# Editing an antibody against a DUF6894 domain

The surface this antibody covers combines an exposed loop, neighbouring strands bearing acidic side chains, and a short helix. It belongs to a DUF6894 domain-containing protein from Microvirga aerilata. Every structure and binding effect described here is computed, and none is measured.

Target sequence: MPRYFFNVHIGSDVLGDPDGQDLRDPDQAWEVAKAMAQNLMQTKFEQPINWASSHIEVKDQADEIILEFPFLEAIQIDTQPH

Starting antibody Fv: VH: DVQLQESGPSLVKPSQTLSLTCSVTGDSISSNHWSWIRKFPGNRLEYMGYVMSSGTTYYNPSLKSRISITRDTSKNQYYLDLNSVTTEDTATYYCANLDLEYWGQGTLVTVSA VL: DIVLTQSPATLSVTPGNSVSLSCRASQSVGVYLHWYQQKSHESPRLLIKFANQLESGIPSRFSGSGSGTDFTLSINSVETEDFGMYFCQQNKNLPLTFGGGTKLEIK

This is the structural model for those sequences.
Amino acid sequence: MPRYFFNVHIGSDVLGDPDGQDLRDPDQAWEVAKAMAQNLMQTKFEQPINWASSHIEVKDQADEIILEFPFLEAIQIDTQPH
Amino acid sequence: DVQLQESGPSLVKPSQTLSLTCSVTGDSISSNHWSWIRKFPGNRLEYMGYVMSSGTTYYNPSLKSRISITRDTSKNQYYLDLNSVTTEDTATYYCANLDLEYWGQGTLVTVSA
Amino acid sequence: DIVLTQSPATLSVTPGNSVSLSCRASQSVGVYLHWYQQKSHESPRLLIKFANQLESGIPSRFSGSGSGTDFTLSINSVETEDFGMYFCQQNKNLPLTFGGGTKLEIK
């Protein structure tokens, strides 16, 4: 199973994913990134997070970028292909 | 300091494509996310869309397939194309970063026959 | 789209007096409401971010309050340089939207 790494970019800060997840394919990685974005935006933090300028970067084991998911698009993406 | 400057034609005929350039200095456009906003006569502001550092774009559904935002990282510029314009597209167009902290001076584009 | 409704549309004030400008959202935006000033022939200038956080370089006579749907921009002891347009802006949901503005003018 391919392994994907989900790095959270908040402005210029990066919260790395050292362990990654074993997923079927990039389509499953996209669904994980969408769910992760929705969950993080619902989480209360001590300071407001600027989600509009934040994204999730998904890389594979070869360090190749598979997709980049803007946080605010998780609210808008429910039925549209990408 | 980061500075943005819009450039392009001030007059466009109906049915043509409105094309604008935003030149960025003081920061690399590949390190940030960039927006287009317009202000209509009567002071109504409309967010048009963005391009992220990754190249991922978002377009306001009100503009649908008429809008395209692209960039040239080697020139440190990003672009707005708005197809099939009408007189209702007459507005002052601004480029800005996605957080809307840094704005260009704005350029008035008039759509008139 | 989240509609932001600003009131009043025009506010006339004598310099030295204090004012409050209102912004109401059609649905909750939490604290993701920001305030801008725009003077004639200038681009918008960020004043307040996240409802109540004063942007660096903005005079302390400006303050913001509110959360959810009701927000207020306050200007304590208005100065002549403060006259112009004021817009609220939300970045909770796409598309990003702006209020219709409040014009602050000399009485």

Numbering runs sequentially along each chain, and antibody residues are marked heavy or light. Each mutant is compared with the parent sequence, the best design up to that point.

## Mutant 1

Problem: Light Val31, in CDR-L1, rests against target Pro48. What follows from changing valine 31 to aspartate?

Solution: The edit is predicted to weaken binding, and the complex cannot be modelled with confidence. A proline ring probably makes a poor partner for a carboxylate.

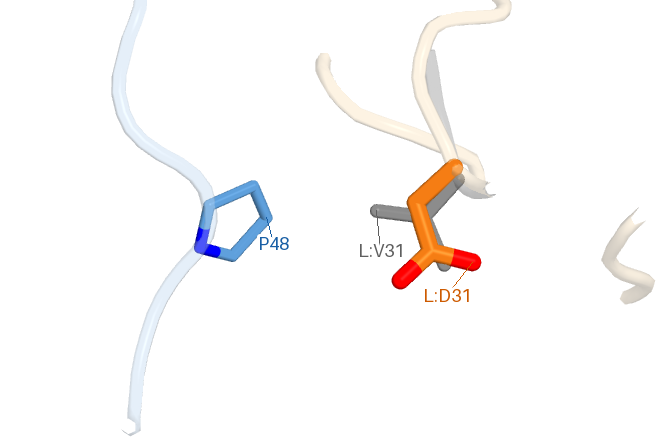
Light valine 31 to aspartate beside target Pro48, with the old side chain gray, the new one orange and target residues blue. Dashes in these pictures mark polar contacts in a single prediction; a bond that most other predictions lack is treated as absent in the text.

## Mutant 2

Problem: Heavy Thr57 grazes target Glu73, while light Tyr32 lies against target Trp51 and hydrogen-bonds to it and the Ile49 backbone. How do heavy threonine 57 to tyrosine and light tyrosine 32 to glutamate fare together?

Solution: The mutant scores far below the parent sequence, with no reliable pose. Losing the ring against the tryptophan is a plausible cause, though either edit could contribute.

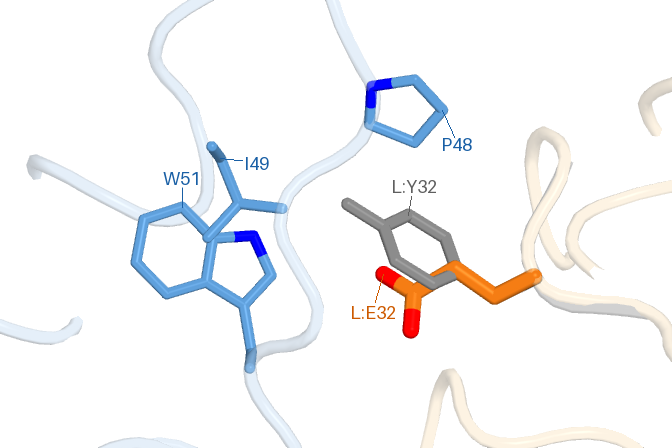
Light tyrosine 32 to glutamate, overlaid on the parent pose, with target Pro48, Ile49 and Trp51.

## Mutant 3

Problem: Light Leu94, in CDR-L3, contacts Leu72 and Glu73 on the target helix, and its backbone hydrogen-bonds to target Gln76. What does leucine 94 to valine do?

Solution: It is expected to reduce affinity sharply, and the pose becomes uncertain. Valine is also nonpolar but is shorter and branches earlier, so it may fail to reach the helix.

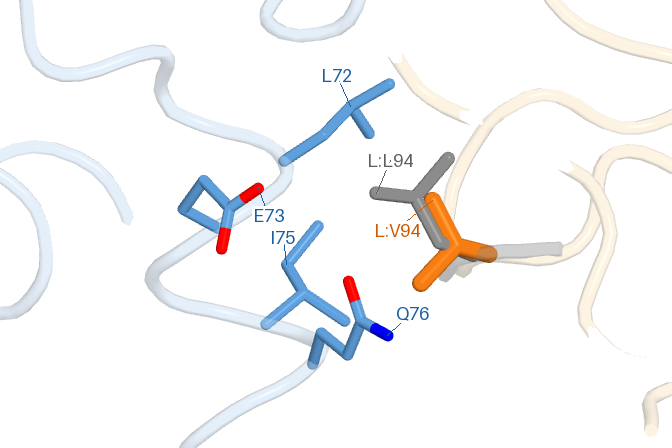
Light leucine 94 to valine near target Leu72, Glu73, Ile75 and Gln76.

## Mutant 4

Problem: Heavy Tyr58 brushes target Glu73, and heavy Leu98, in CDR-H3, sits against target Ala52 and Ser53. What happens with tyrosine 58 to phenylalanine and leucine 98 to lysine?

Solution: The pair is predicted to weaken binding greatly, leaving no dependable pose. Burying a charge against the loop may be costly, but the lost hydroxyl could also matter.

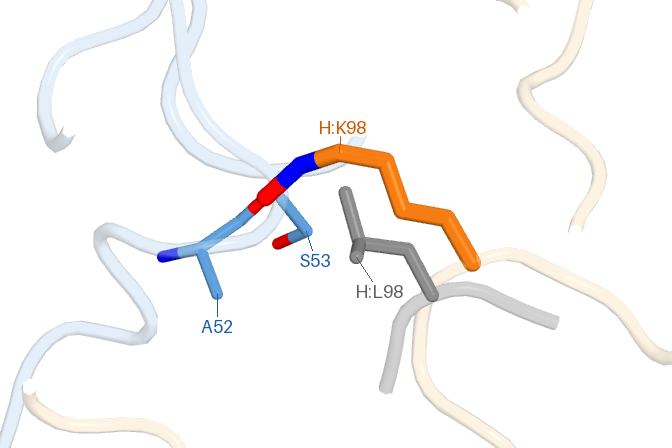
Heavy leucine 98 to lysine near target Ala52 and Ser53.

## Mutant 5

Problem: Heavy Ser54 hydrogen-bonds to target Glu68, and heavy Asp99 to target Asn50 and Ser53. What comes of serine 54 to asparagine with aspartate 99 to asparagine?

Solution: This mutant scores far below the parent sequence, and its placement is unresolved. An amide accepts hydrogen bonds less strongly than a carboxylate, which may matter at heavy 99, although the edits cannot be separated.

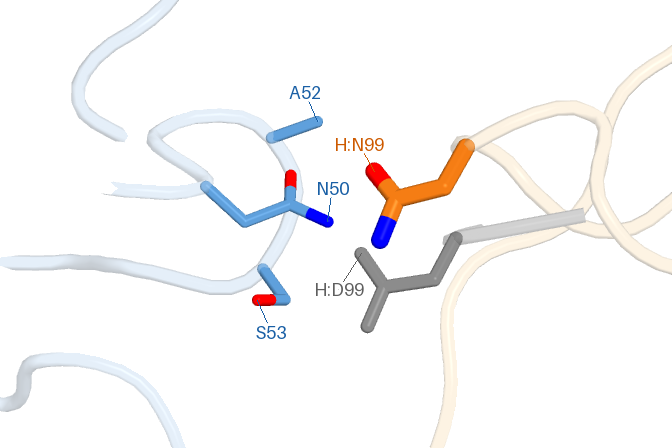
Heavy aspartate 99 to asparagine near target Asn50, Ala52 and Ser53.

## Mutant 6

Problem: Light Lys92, in CDR-L3, makes only glancing contact with target Leu72 and Ile75. How does lysine 92 to isoleucine compare?

Solution: The edit is expected to enhance affinity and is carried forward. Light Ile92 just brushes target Met41, Trp51 and Leu72. Such faint contacts explain little, but this nonpolar patch may prefer an uncharged neighbour.

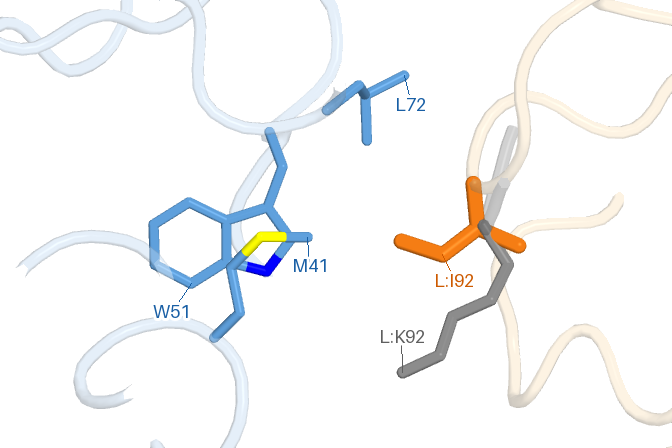
Light lysine 92 to isoleucine near target Met41, Trp51 and Leu72.

## Mutant 7

Problem: Heavy Ser54 hydrogen-bonds to target Glu68, and light Tyr32 both packs against and bonds to target Ile49 and Trp51. What results from heavy serine 54 to alanine with light tyrosine 32 to glutamate?

Solution: Together they are predicted to weaken binding severely, and no convincing pose emerges. The glutamate edit, shared with mutant 2, is the likelier cause but is not isolated.

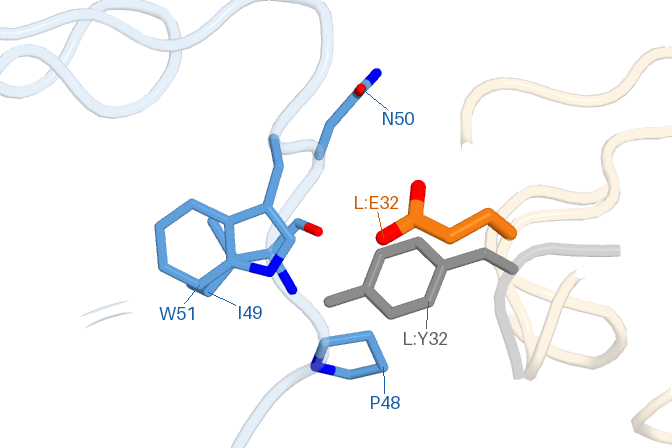
Light tyrosine 32 to glutamate beside target Pro48, Ile49, Asn50 and Trp51.

## Mutant 8

Problem: Light Asn91 hydrogen-bonds to target Asn50 and touches Ala52, while light Leu96 skims target Leu72. What is the effect of asparagine 91 to alanine and leucine 96 to isoleucine?

Solution: The combination is expected to reduce affinity greatly, with the pose in doubt. Alanine cannot replace the amide's hydrogen bond, and isoleucine might also disturb local packing.

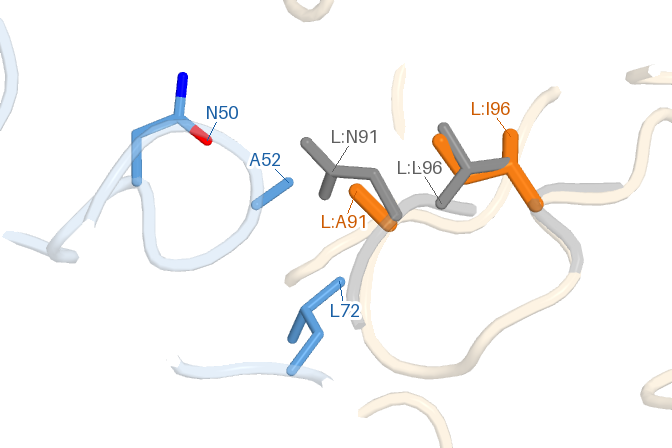
Light asparagine 91 to alanine and leucine 96 to isoleucine, overlaid on the parent pose, with target Asn50, Ala52 and Leu72.

## Mutant 9

Problem: Light Tyr32 meets target Ile49 and Trp51 through packing and hydrogen bonds. What does tyrosine 32 to asparagine do alone?

Solution: It scores below the parent sequence and lacks a trustworthy pose. Asparagine, like glutamate, can hydrogen-bond, so the tyrosine's reach and aromatic face are probably what both lack.

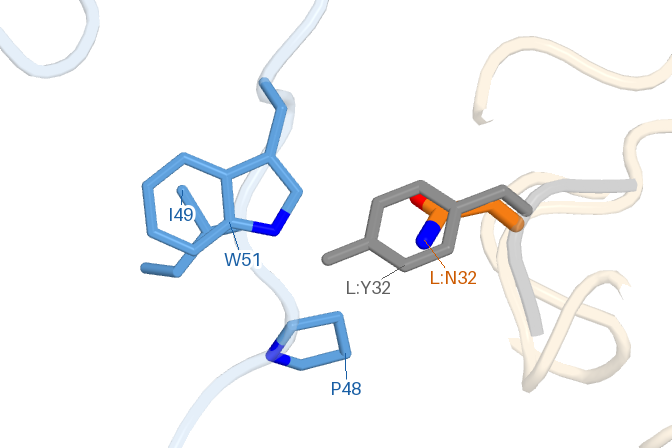
Light tyrosine 32 to asparagine beside target Pro48, Ile49 and Trp51.

## Mutant 10

Problem: Light Asn91 engages target Asn50 and Ala52, and light Leu94 lies against target Leu72 and Gln76. How does asparagine 91 to glycine with leucine 94 to tyrosine turn out?

Solution: This pairing is predicted to weaken binding substantially, and the docking is uncertain. Glycine removes the amide and tyrosine may crowd the helix. Alongside the valine result, this suggests that light 94 needs a particular shape.

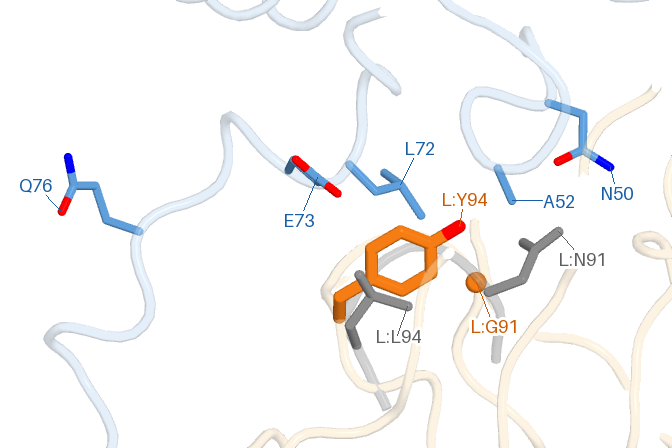
Light leucine 94 to tyrosine and asparagine 91 to glycine near target Asn50, Ala52, Leu72, Glu73 and Gln76.

## Mutant 11

Problem: Light Phe50, in CDR-L2, covers target Pro48 and Asn50, and light Ile92 grazes target Met41, Trp51 and Leu72. What about phenylalanine 50 to tyrosine with isoleucine 92 to valine?

Solution: These edits are expected to reduce affinity, and no firm pose is found. Valine may fall short of the nonpolar patch, but the cause is unclear.

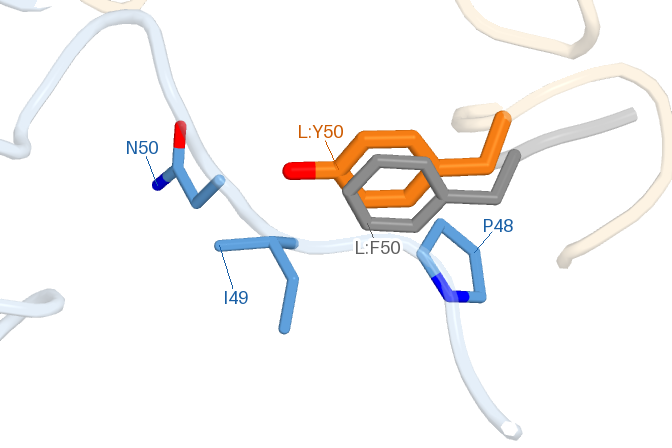
Light phenylalanine 50 to tyrosine near target Pro48, Ile49 and Asn50.

## Mutant 12

Problem: Heavy Thr57 scarcely reaches target Glu73, and heavy Leu98 contacts target Ala52 and Ser53. What follows from threonine 57 to lysine with leucine 98 to phenylalanine?

Solution: The result scores far below the parent sequence, without a settled pose. The space by the loop may suit leucine better than either phenylalanine or lysine, though neither was tried alone.

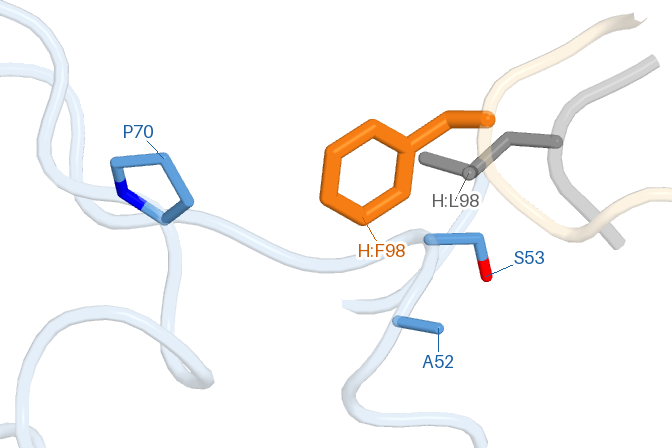
Heavy leucine 98 to phenylalanine near target Ala52, Ser53 and Pro70.

## Mutant 13

Problem: Heavy Met52, in CDR-H2, lies across the target strands at His55 and Pro70. How does methionine 52 to phenylalanine fare?

Solution: It is predicted to strengthen binding and joins the parent sequence. Heavy Phe52 keeps those contacts and adds target Ser53 and Ser54. A broad, rigid ring probably covers this surface better than a flexible chain.

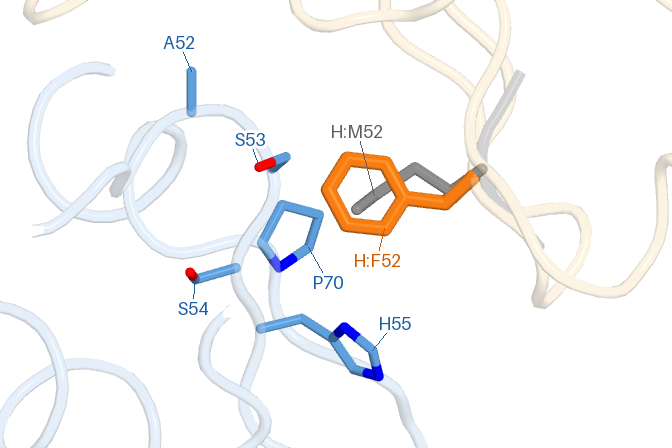
Heavy methionine 52 to phenylalanine with target Ala52, Ser53, Ser54, His55 and Pro70.

## Mutant 14

Problem: Heavy Ser54 touches and hydrogen-bonds to target Glu68, and light Phe50 rests on target Pro48 and Asn50. What comes of heavy serine 54 to leucine with light phenylalanine 50 to tyrosine?

Solution: The pair is expected to enhance affinity greatly, and both edits are kept. Heavy Leu54 packs against target Ile65 and Glu68, bonding to the latter through its backbone. Heavy Phe52 and Ser53 also gain contact with target Glu68, and heavy Tyr50 with target Pro70, while light Tyr50 retains only target Pro48. Added nonpolar contact in CDR-H2 is a plausible explanation, but neither edit is isolated.

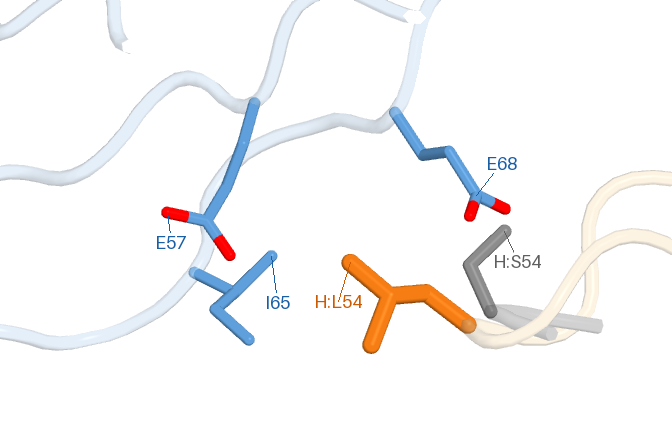
Heavy serine 54 to leucine near target Glu57, Ile65 and Glu68.

## Mutant 15

Problem: Heavy Ser30, in CDR-H1, has no consistent contact with the target. What does serine 30 to threonine do?

Solution: It scores about level with the parent sequence and is not kept. Heavy Phe52 picks up contact with target Ser54, but the threonine stays clear of the interface, where an extra methyl probably matters little.

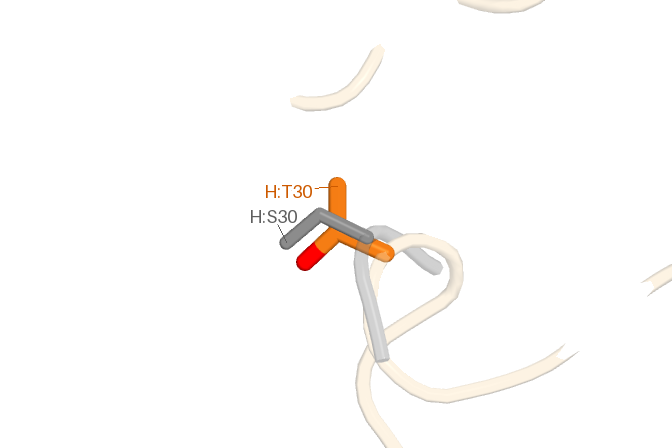
Heavy serine 30 to threonine, with no target residue near enough to draw.

## Mutant 16

Problem: Heavy Leu54 contacts target Ile65 and Glu68, and light Asn93 brushes target Leu72 and Ile75. What happens with heavy leucine 54 to phenylalanine and light asparagine 93 to phenylalanine?

Solution: The mutant is predicted to weaken binding. Light Phe93 packs against target Ile75, but heavy Phe54 loses target Ile65 and its backbone bond to Glu68. Heavy Gly55 and Thr56 also lose hydrogen bonds to that glutamate, and light Tyr32 loses packing with target Ile49. The larger ring may push CDR-H2 off the strand, though either edit could be responsible.

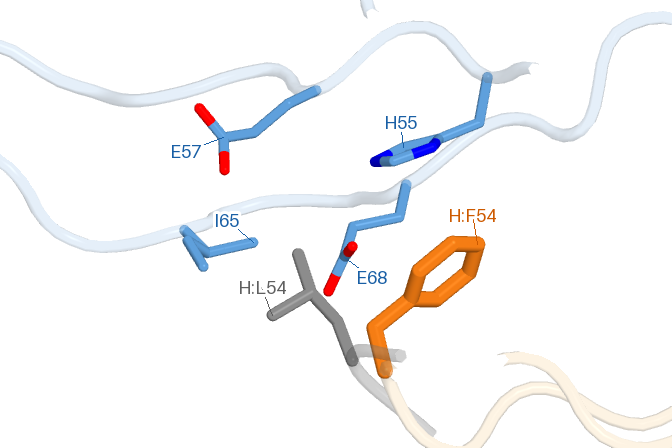
Heavy leucine 54 to phenylalanine near target His55, Glu57, Ile65 and Glu68.

## Mutant 17

Problem: Heavy Ser30 lies away from the target, while heavy Thr56 hydrogen-bonds to target Glu68 and packs against it and Pro70. How do serine 30 to threonine and threonine 56 to lysine fare together?

Solution: This mutant scores above the parent sequence, and both edits are retained. Heavy Lys56 keeps the packing and a backbone bond, trading threonine's other hydrogen bonds for a salt bridge with target Glu73. Heavy His33 gains target His55, and heavy Leu54 gains target His55 and Glu57, while heavy Ser53 loses its bond to target Glu68. Since the edit at heavy 30 was neutral alone, the lysine probably supplies the gain by complementing this acidic surface.

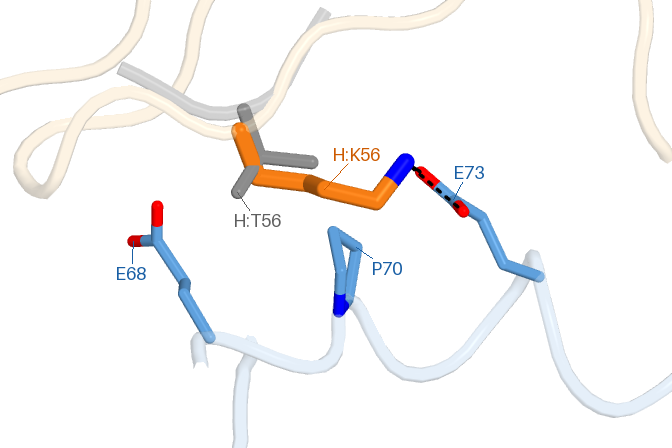
Heavy threonine 56 to lysine with target Glu68, Pro70 and Glu73.

## The resulting design

Mutant 17 is the best overall, scoring far above the starting antibody with a confidently modelled interface. It carries heavy Thr30, Phe52, Leu54 and Lys56, and light Tyr50 and Ile92.

Final sequence: VH: DVQLQESGPSLVKPSQTLSLTCSVTGDSITSNHWSWIRKFPGNRLEYMGYVFSLGKTYYNPSLKSRISITRDTSKNQYYLDLNSVTTEDTATYYCANLDLEYWGQGTLVTVSA VL: DIVLTQSPATLSVTPGNSVSLSCRASQSVGVYLHWYQQKSHESPRLLIKYANQLESGIPSRFSGSGSGTDFTLSINSVETEDFGMYFCQQNINLPLTFGGGTKLEIK

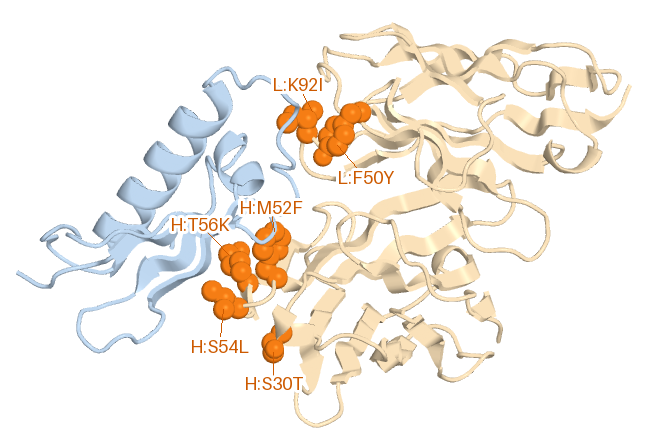
The whole final complex, with the target pale blue, the antibody pale orange and side chains that differ from the start as orange spheres.

## What the target wants

Along the target strands, the predictions favor an aromatic ring at heavy 52 over His55 and Pro70, leucine at heavy 54 beside Ile65, and CDR-H2 backbone bonds to Glu68. At the helix, they favor lysine at heavy 56 near target Glu73, which heavy Tyr50 also bonds, and leucine at light 94 against target Leu72. An uncharged isoleucine suits light 92.

On the target loop, they favor tyrosine at light 32 against Trp51 and a nonpolar residue at light 31 against Pro48. Paired edits more tentatively support keeping heavy Leu98, heavy Asp99 and light Asn91.

The predictions argue against an acidic residue at light 31, losing the ring at light 32 and shortening light 94. Phenylalanine at heavy 54 or 98 is also suspect, although each was tried only alongside another edit.